Reshaping a minibinder for a fungal 14-3-3 protein

The starting design is a 63-residue, three-helix minibinder that lays its first two helices and their connecting loop against a 14-3-3 domain-containing protein from Sordariomycetes. All structures and binding effects here are computed predictions, not laboratory measurements.

Target sequence: MTTETFLARLCEQAERYDEMVTYMKEVAKLGGELSVDERNLLSVAYKNVVGTRRASWRIISSIEQKEESKGSDKHVTTIREYRNKIETELEKVCQDVLDVLDESLIPNAASGESKVFYHKMKGDYHRYLAEFASGEKRKVAATAAHEAYKSATDVAQTELTPTHPIRLGLALNFSHPHHAAAPRQLDSVDLVG

Starting design: SDTRSDIRWLLDFLDDDDLIELVELAEDFIEKSADGDDNDGPGGSGDDSDIIRFLRLLRDFIR

Predicted starting complex, target first:
Amino acid sequence: MTTETFLARLCEQAERYDEMVTYMKEVAKLGGELSVDERNLLSVAYKNVVGTRRASWRIISSIEQKEESKGSDKHVTTIREYRNKIETELEKVCQDVLDVLDESLIPNAASGESKVFYHKMKGDYHRYLAEFASGEKRKVAATAAHEAYKSATDVAQTELTPTHPIRLGLALNFSHPHHAAAPRQLDSVDLVG
Amino acid sequence: SDTRSDIRWLLDFLDDDDLIELVELAEDFIEKSADGDDNDGPGGSGDDSDIIRFLRLLRDFIR
């Protein structure tokens, strides 16, 4: 176990997720395929970093809508500036994840399970970009998310068993290409224990 | 079987949005069964109730 991996485990226990990301990016830069444990640590770190910001964005967006309905123009202006700050943070985190995926994780993935995991992860972080984007940026991000989920599904169908839990999880992901009211679609999956 | 292992894997693999949707699908399934017809499905017993309770707790924790 590298020093960085040990520090990342300490960061997780201490709930210091921004530092946890820093250490796991160092591990990813060492080259080679991440172990299952290293992959999960990196994924958990980024989930927490992006997750708190997505939750913050939803809260601030809700407050913005309430103040708009009240006609509180000065408050709305201030709230929008704060939402934009959160969106800048979200964009930076999501692009950071996508860069690590494209430059290190996906090129070094050898097993079908790792390939599916990283392509799904790529779909997730493009989807998060689409949540707060508009116009052309939203379309580009949603298309990228769909393409990544399709890549994950293609690998799963080719390289994994039909009962692998990954296949159920991927069915859920196709219900999220946009936050717009896109119809959900679940594949019929044989789940046999 | 590897049911516990599969659940752990899914929790690592799925994001919060996925988990919330999974819970909502499970709740919808239970509601349809509770409308007085669970006469042919497996899991017409308390086992389904325990899974749904767990998923609700997980959803509330994530939100």

On the binder's first helix, W9 and L10 rest against target P165, while F13 sits among target V116, F117, I166 and L170. D15 in the loop and D17 on the second helix pair with target arginines. Throughout, replacements are in the binder, and the partners a binder residue touches belong to the target. Each mutant is made from and compared with the baseline, the best design so far.

Problem. In F13M/D15P, the original F13 fills the hydrophobic pocket around target F117, and D15 forms a salt bridge with R127 and a hydrogen bond with Y128. Is this mutant predicted to be a stronger binder than the baseline, or a weaker one?

Solution. A weaker one, so the baseline stays. It cannot be placed reliably on the target. Losing the ring, losing the charge or constraining the loop with proline could each be responsible.

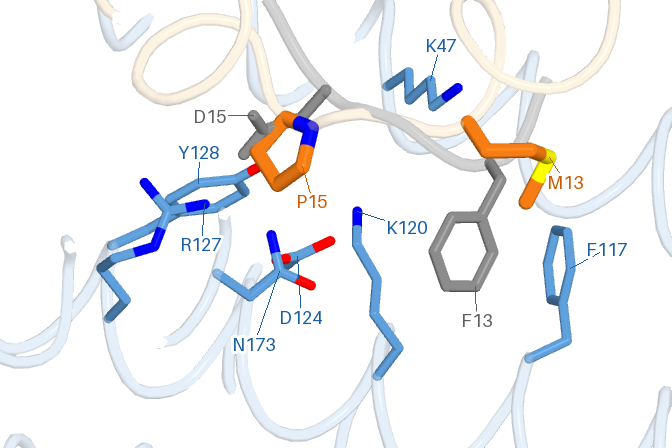
F13M/D15P laid onto the earlier pose near target F117, R127 and Y128, with old side chains gray, new ones orange and target residues blue. These views use one predicted model apiece and draw its polar contacts as dashes; the text follows the consensus of the predictions, so the two can differ.

Problem. D12Y replaces a first-helix aspartate that hydrogen-bonds to target N40 and, through its backbone, to K47. Is it predicted to strengthen or weaken binding?

Solution. Strengthen it, and D12Y joins the baseline. Y12 lies against target N40 and V44, with a backbone hydrogen bond to S43. The ring probably covers the nonpolar valine better than aspartate can. Nearby salt bridges also rearrange, with binder D15 gaining target R54.

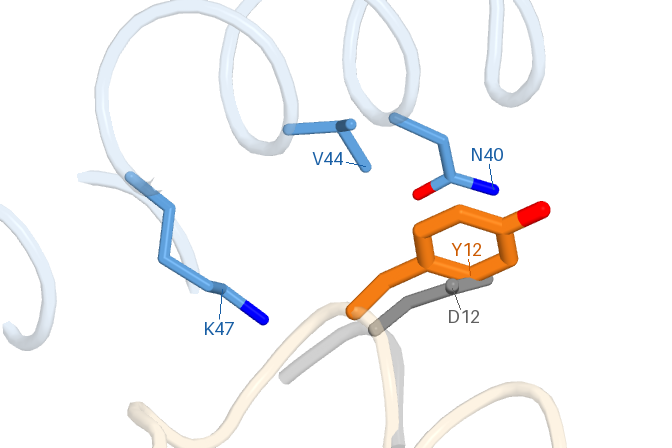
D12Y beside target N40, V44 and K47.

Problem. In D18Q/E21Q/K32E/D48E, second-helix D18 pairs with target R127 but lies near the negative D124, and E21 pairs with R184. Binder K32 and D48 have no lasting target contact. True or false: this mutant is expected to bind less well than the baseline.

Solution. False; it is expected to bind better, and all four replacements are kept. Q18 hydrogen-bonds to K120, while the other three have no steady partner. Relieving repulsion from target D124 is a plausible reason, though no replacement is tested alone.

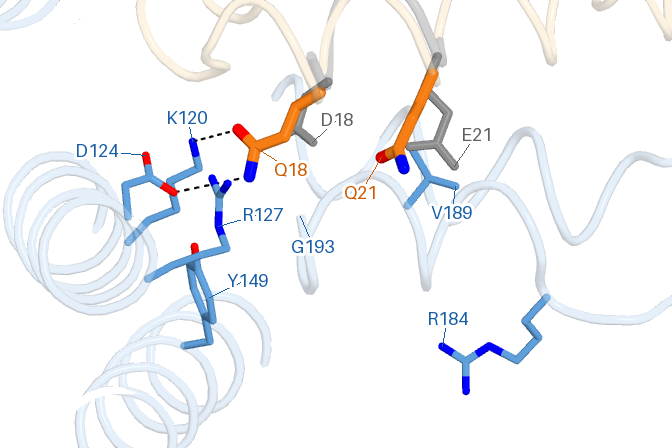
D18Q/E21Q with target K120, D124, R127 and R184.

Problem. D6N/F13L/L14A/D17N alters four contacts: first-helix D6 against P165, F13 in its pocket, the loop backbone of L14 bonded to target K47, and D17 paired with target R54 and R58. Is it a predicted upgrade?

Solution. No, a large downgrade, and it is set aside. No dependable pose emerges. A smaller pocket residue and the loss of charge facing two arginines are both reasonable suspects.

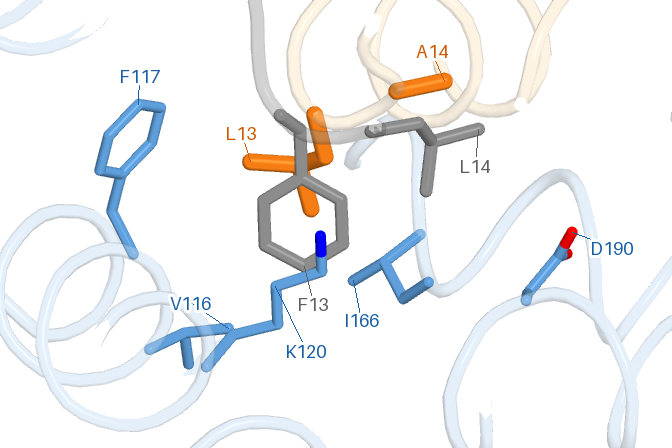
F13L/L14A laid onto the earlier pose near target V116, F117, K120 and I166.

Problem. In D6F/Y12S/I51H, D6 touches P165, Y12 lies against target N40, V44 and F117, and third-helix I51 has no steady partner. Which better describes the modelled mutant: a stronger binder or a weaker one?

Solution. A weaker one, and the baseline holds. F6 still touches P165 and S12 hydrogen-bonds to N40, but the packing on V44 and F117 is gone. The binder shifts, with W9 leaving E113 and L10 leaving P165. Serine may be too small to stand in for the ring.

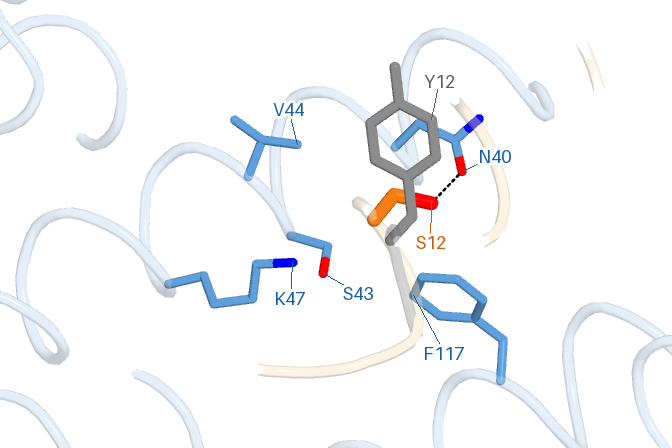
Y12S with target N40, S43, V44 and F117.

Problem. D6K/L22F changes D6, which rests on P165, and second-helix L22, which has no regular contact in this baseline. Should predicted binding strengthen or weaken?

Solution. It weakens in the prediction, so neither replacement is kept. K6 stays on P165, F22 reaches L172, and W9 and F13 gain packing as the pose moves. These added contacts do not explain the decline.

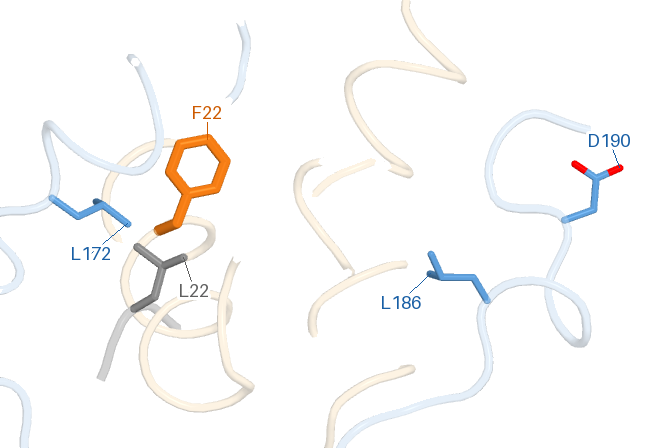
L22F near target L172, L186 and D190.

Problem. D6A/F13W/L25F/F29W replaces D6 on P165, F13 in the pocket, and two second-helix residues without steady contacts. True or false: the mutant is predicted to bind less well than the baseline.

Solution. True, and it is dropped. A6 keeps P165, W13 extends to L170 and F174, F25 meets L172, and W29 finds no partner. The binder shifts, and Y12 loses target K47 and F117. Tryptophan may fill the pocket at its neighbor's expense.

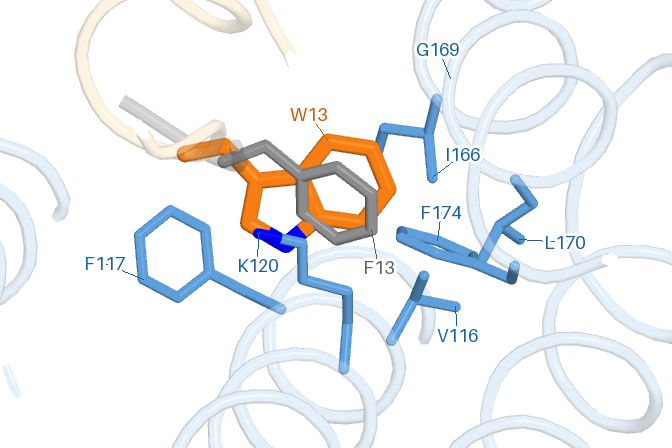
F13W among target V116, F117, I166, L170 and F174.

Problem. D6I/F13W/I51P again changes the residues on P165 and in the pocket, along with I51, which has no lasting target contact. Is it a computed upgrade?

Solution. No, a downgrade, leaving the baseline unchanged. I6 touches P165 and W13 spreads across the pocket, but again the pose moves and Y12 loses the same partners. The repetition casts suspicion on tryptophan, although proline could also disturb the third helix.

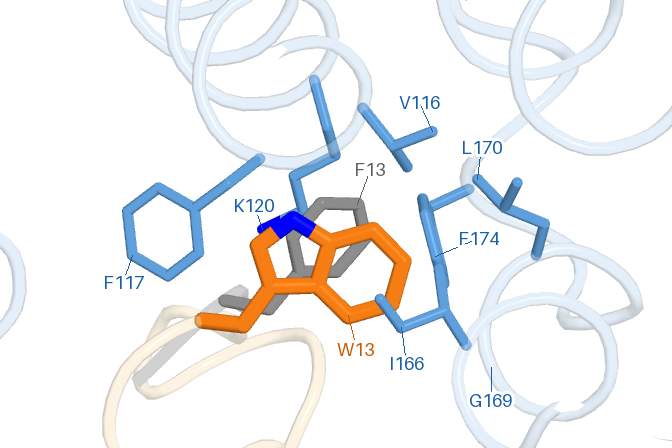
F13W with target F117, K120, I166 and G169.

Problem. In F13P/L14D/F29M/F54M, F13 occupies the pocket, the L14 backbone bonds to target K47, F29 has no steady partner, and the binder's third-helix F54 leans on L168. Is a stronger or a weaker binder expected?

Solution. A far weaker one is predicted, with no trustworthy pose, and it is discarded. Proline removes the aromatic ring and may distort the end of the helix, while aspartate adds charge beside a hydrophobic site. Their effects cannot be separated from those of the methionines.

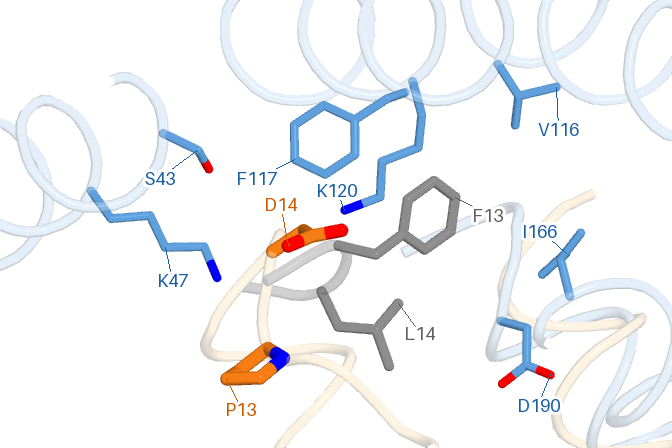
F13P/L14D laid onto the earlier pose near target K47, F117 and K120.

Problem. L14D/D15M/L25F/F54Y changes L14 beside target K47, D15 on R127 and Y128, the unengaged L25, and F54 on L168. Is it predicted to strengthen or weaken binding?

Solution. Weaken it greatly, so the baseline stands. The pose is too uncertain to read. Methionine cannot keep the salt bridge of D15, and L14D again accompanies a steep decline, suggesting that the placement of charge in this loop matters.

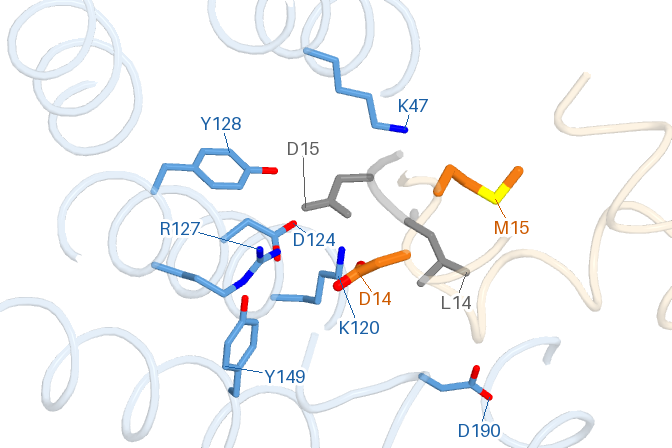
L14D/D15M laid onto the earlier pose near target K47, R127 and Y128.

Problem. In W9Q/L14F/L25N, W9 hydrogen-bonds to E113 and rests on P165, L14 offers only its backbone bond to target K47, and L25 lacks a steady contact. True or false: modelled binding falls below the baseline's.

Solution. False; modelled binding improves, and this becomes the baseline. Q9 only grazes the target, but F14 keeps the backbone bond and adds packing against K120, G169 and N173. N25 hydrogen-bonds to N173 and the backbone of L172. As the binder resettles, the backbones of Q18 and L22 also bond to N173. Together these gains appear to outweigh the lost tryptophan contacts.

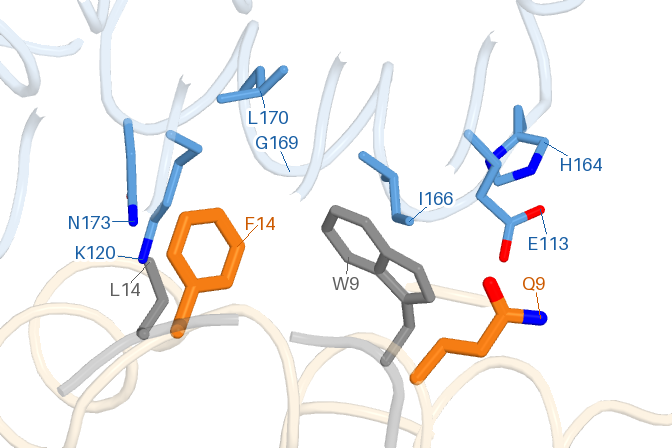
W9Q/L14F with target E113, K120, G169 and N173.

Problem. Y12D/Q18Y/N25L/D47N replaces Y12 on target N40 and V44, Q18 bonded to K120, D124 and N173, and N25 bonded to L172 and N173. Binder D47, on the third helix, has no steady partner. Is this a predicted upgrade?

Solution. No, a severe downgrade, and it is not kept. No reliable pose is found. The likely cost is removing the tyrosine packing and two hydrogen-bonding amides at once.

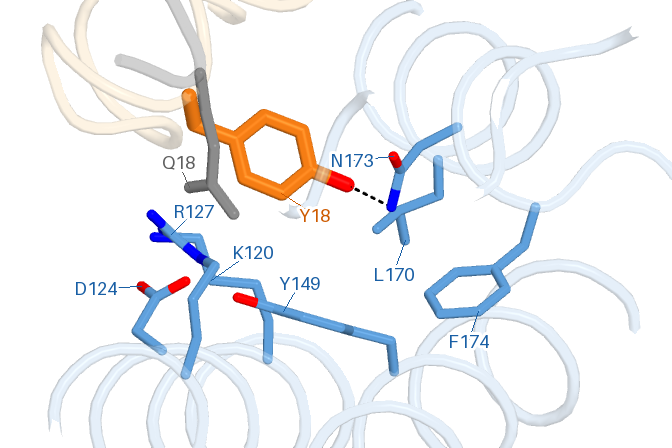
Q18Y near target K120, D124 and N173.

Problem. L10K replaces a first-helix leucine resting on P165. Does the prediction describe a stronger binder or a weaker one?

Solution. A much weaker one, so leucine stays. K10 still touches P165, but binder F14 loses N173 and binder F54 loses L168. This lone replacement suggests that a charged side chain is poorly tolerated against this nonpolar patch, with effects that spread across the interface.

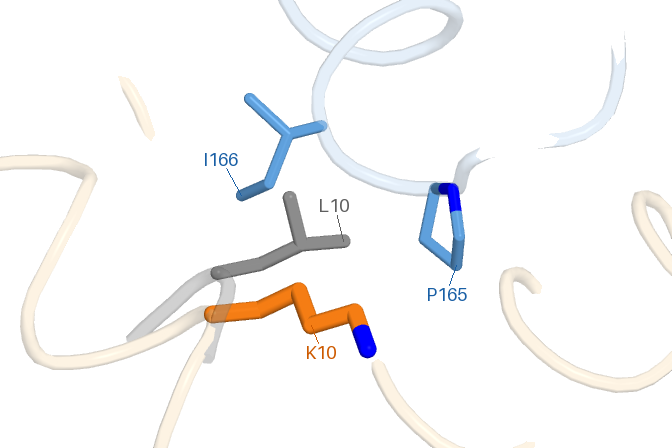
L10K beside target P165 and I166.

Problem. N39A changes a binder loop residue with no lasting target contact. Is it predicted to strengthen or weaken binding?

Solution. Neither; predicted binding stays about the same, and the baseline is retained. A39 also stays clear of the target, which probably explains the indifference, although Q21 gains a hydrogen bond to the backbone of N173.

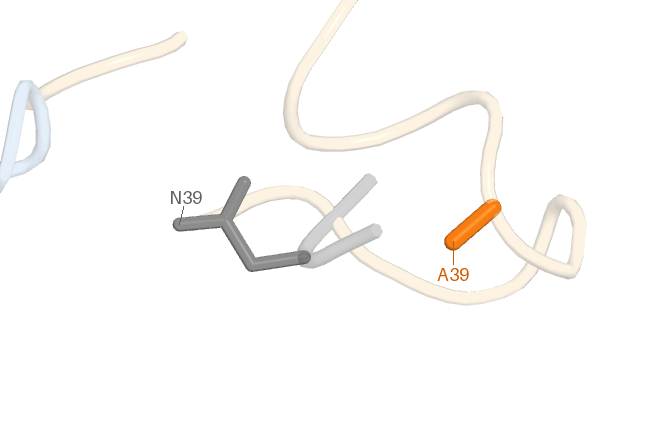
N39A, with the old binder laid onto the new pose and no target residue near enough to draw.

Problem. In F29L/R59V, second-helix F29 only brushes L172, and third-helix R59 has no steady partner. True or false: the mutant is expected to bind less well than the baseline.

Solution. False; it is expected to bind better, and both replacements are carried forward. L29 still just brushes L172, V59 stays off the target, and L10 gains contact with I166. The contacts explain little here; a subtle change in the binder's own packing is possible.

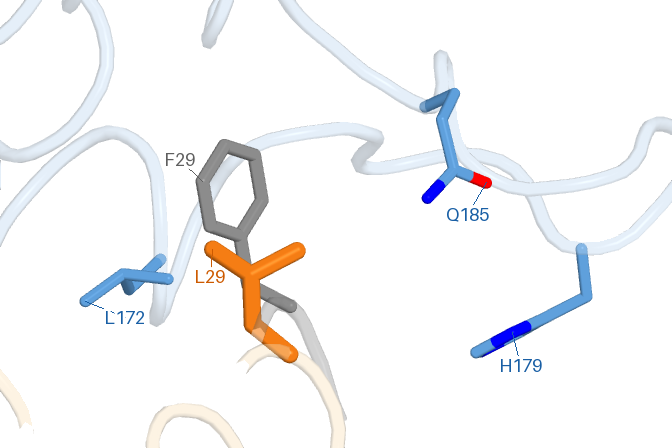
F29L near target L172, H179 and Q185.

Problem. L22F comes alone this time, with L22 now nestled against G169, L172 and N173. Is it a predicted upgrade?

Solution. No, a downgrade, and leucine remains. F22 has the same partners, while binder L55 gains L172 and L10 loses I166. The larger ring may nudge the helices out of their better fit.

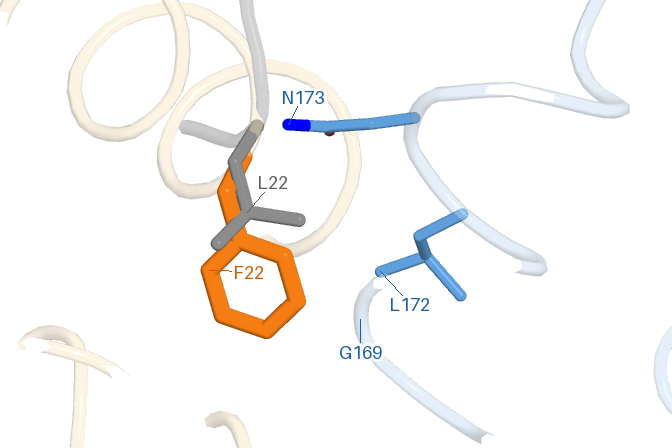
L22F against target G169, L172 and N173.

Problem. D6K reverses the charge of the aspartate touching P165. Is the modelled mutant a stronger binder than the baseline, or a weaker one?

Solution. Neither; it is predicted to bind about equally well, and D6 stays. K6 makes the same contact, so charge seems to matter little here. In hindsight, L22F is the likelier cause of the D6K/L22F decline.

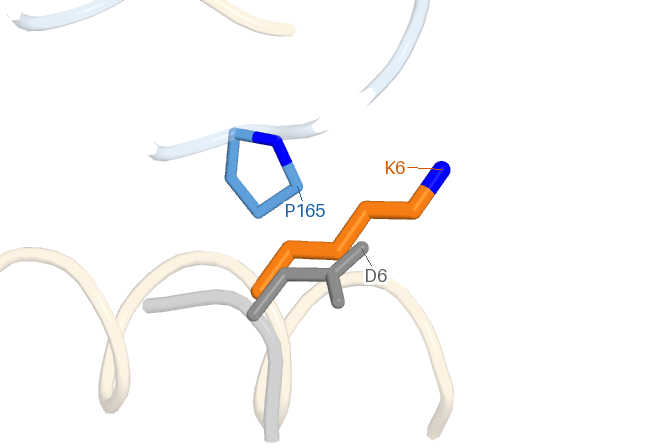
D6K beside target P165.

The best design overall carries W9Q/D12Y/L14F/D18Q/E21Q/L25N/F29L/K32E/D48E/R59V. It is predicted to bind far better than the start, with a confidently modelled interface.

Final design: SDTRSDIRQLLYFFDDDQLIQLVENAEDLIEESADGDDNDGPGGSGDESDIIRFLRLLVDFIR

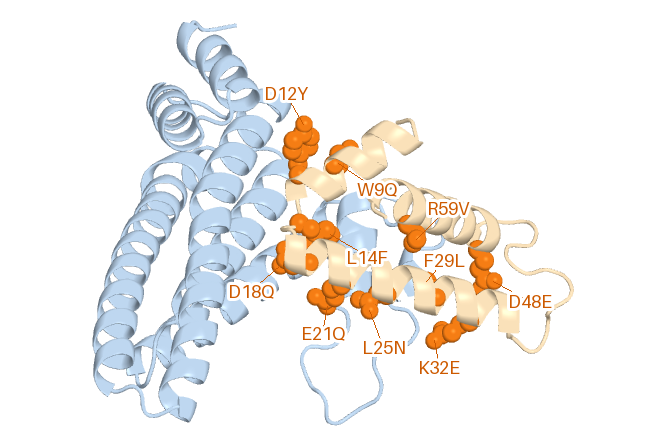
The final complex, with the target pale blue, the binder pale orange and side chains that differ from the start as orange spheres.

The predictions favor a binder with a hydrophobic run: L10 against target P165 and I166, Y12 over N40 and V44, F13 in the pocket around F117, and F14 against G169 and N173. Beside it, they favor acidic D15 and D17 facing the target's R54, R58 and R127, and neutral amides at binder positions 18 and 25 to bond with K120, D124 and N173. Leucine suits position 22, and binder F54 covers L168. Single replacements support the choices at positions 10, 12 and 22; the rest are inferred from contacts and combined changes.

The predictions argue against lysine at position 10 and phenylalanine at 22. With less certainty, they also discourage replacing F13, placing an acid at 14 or 18, and removing the negative charge at 15 or 17.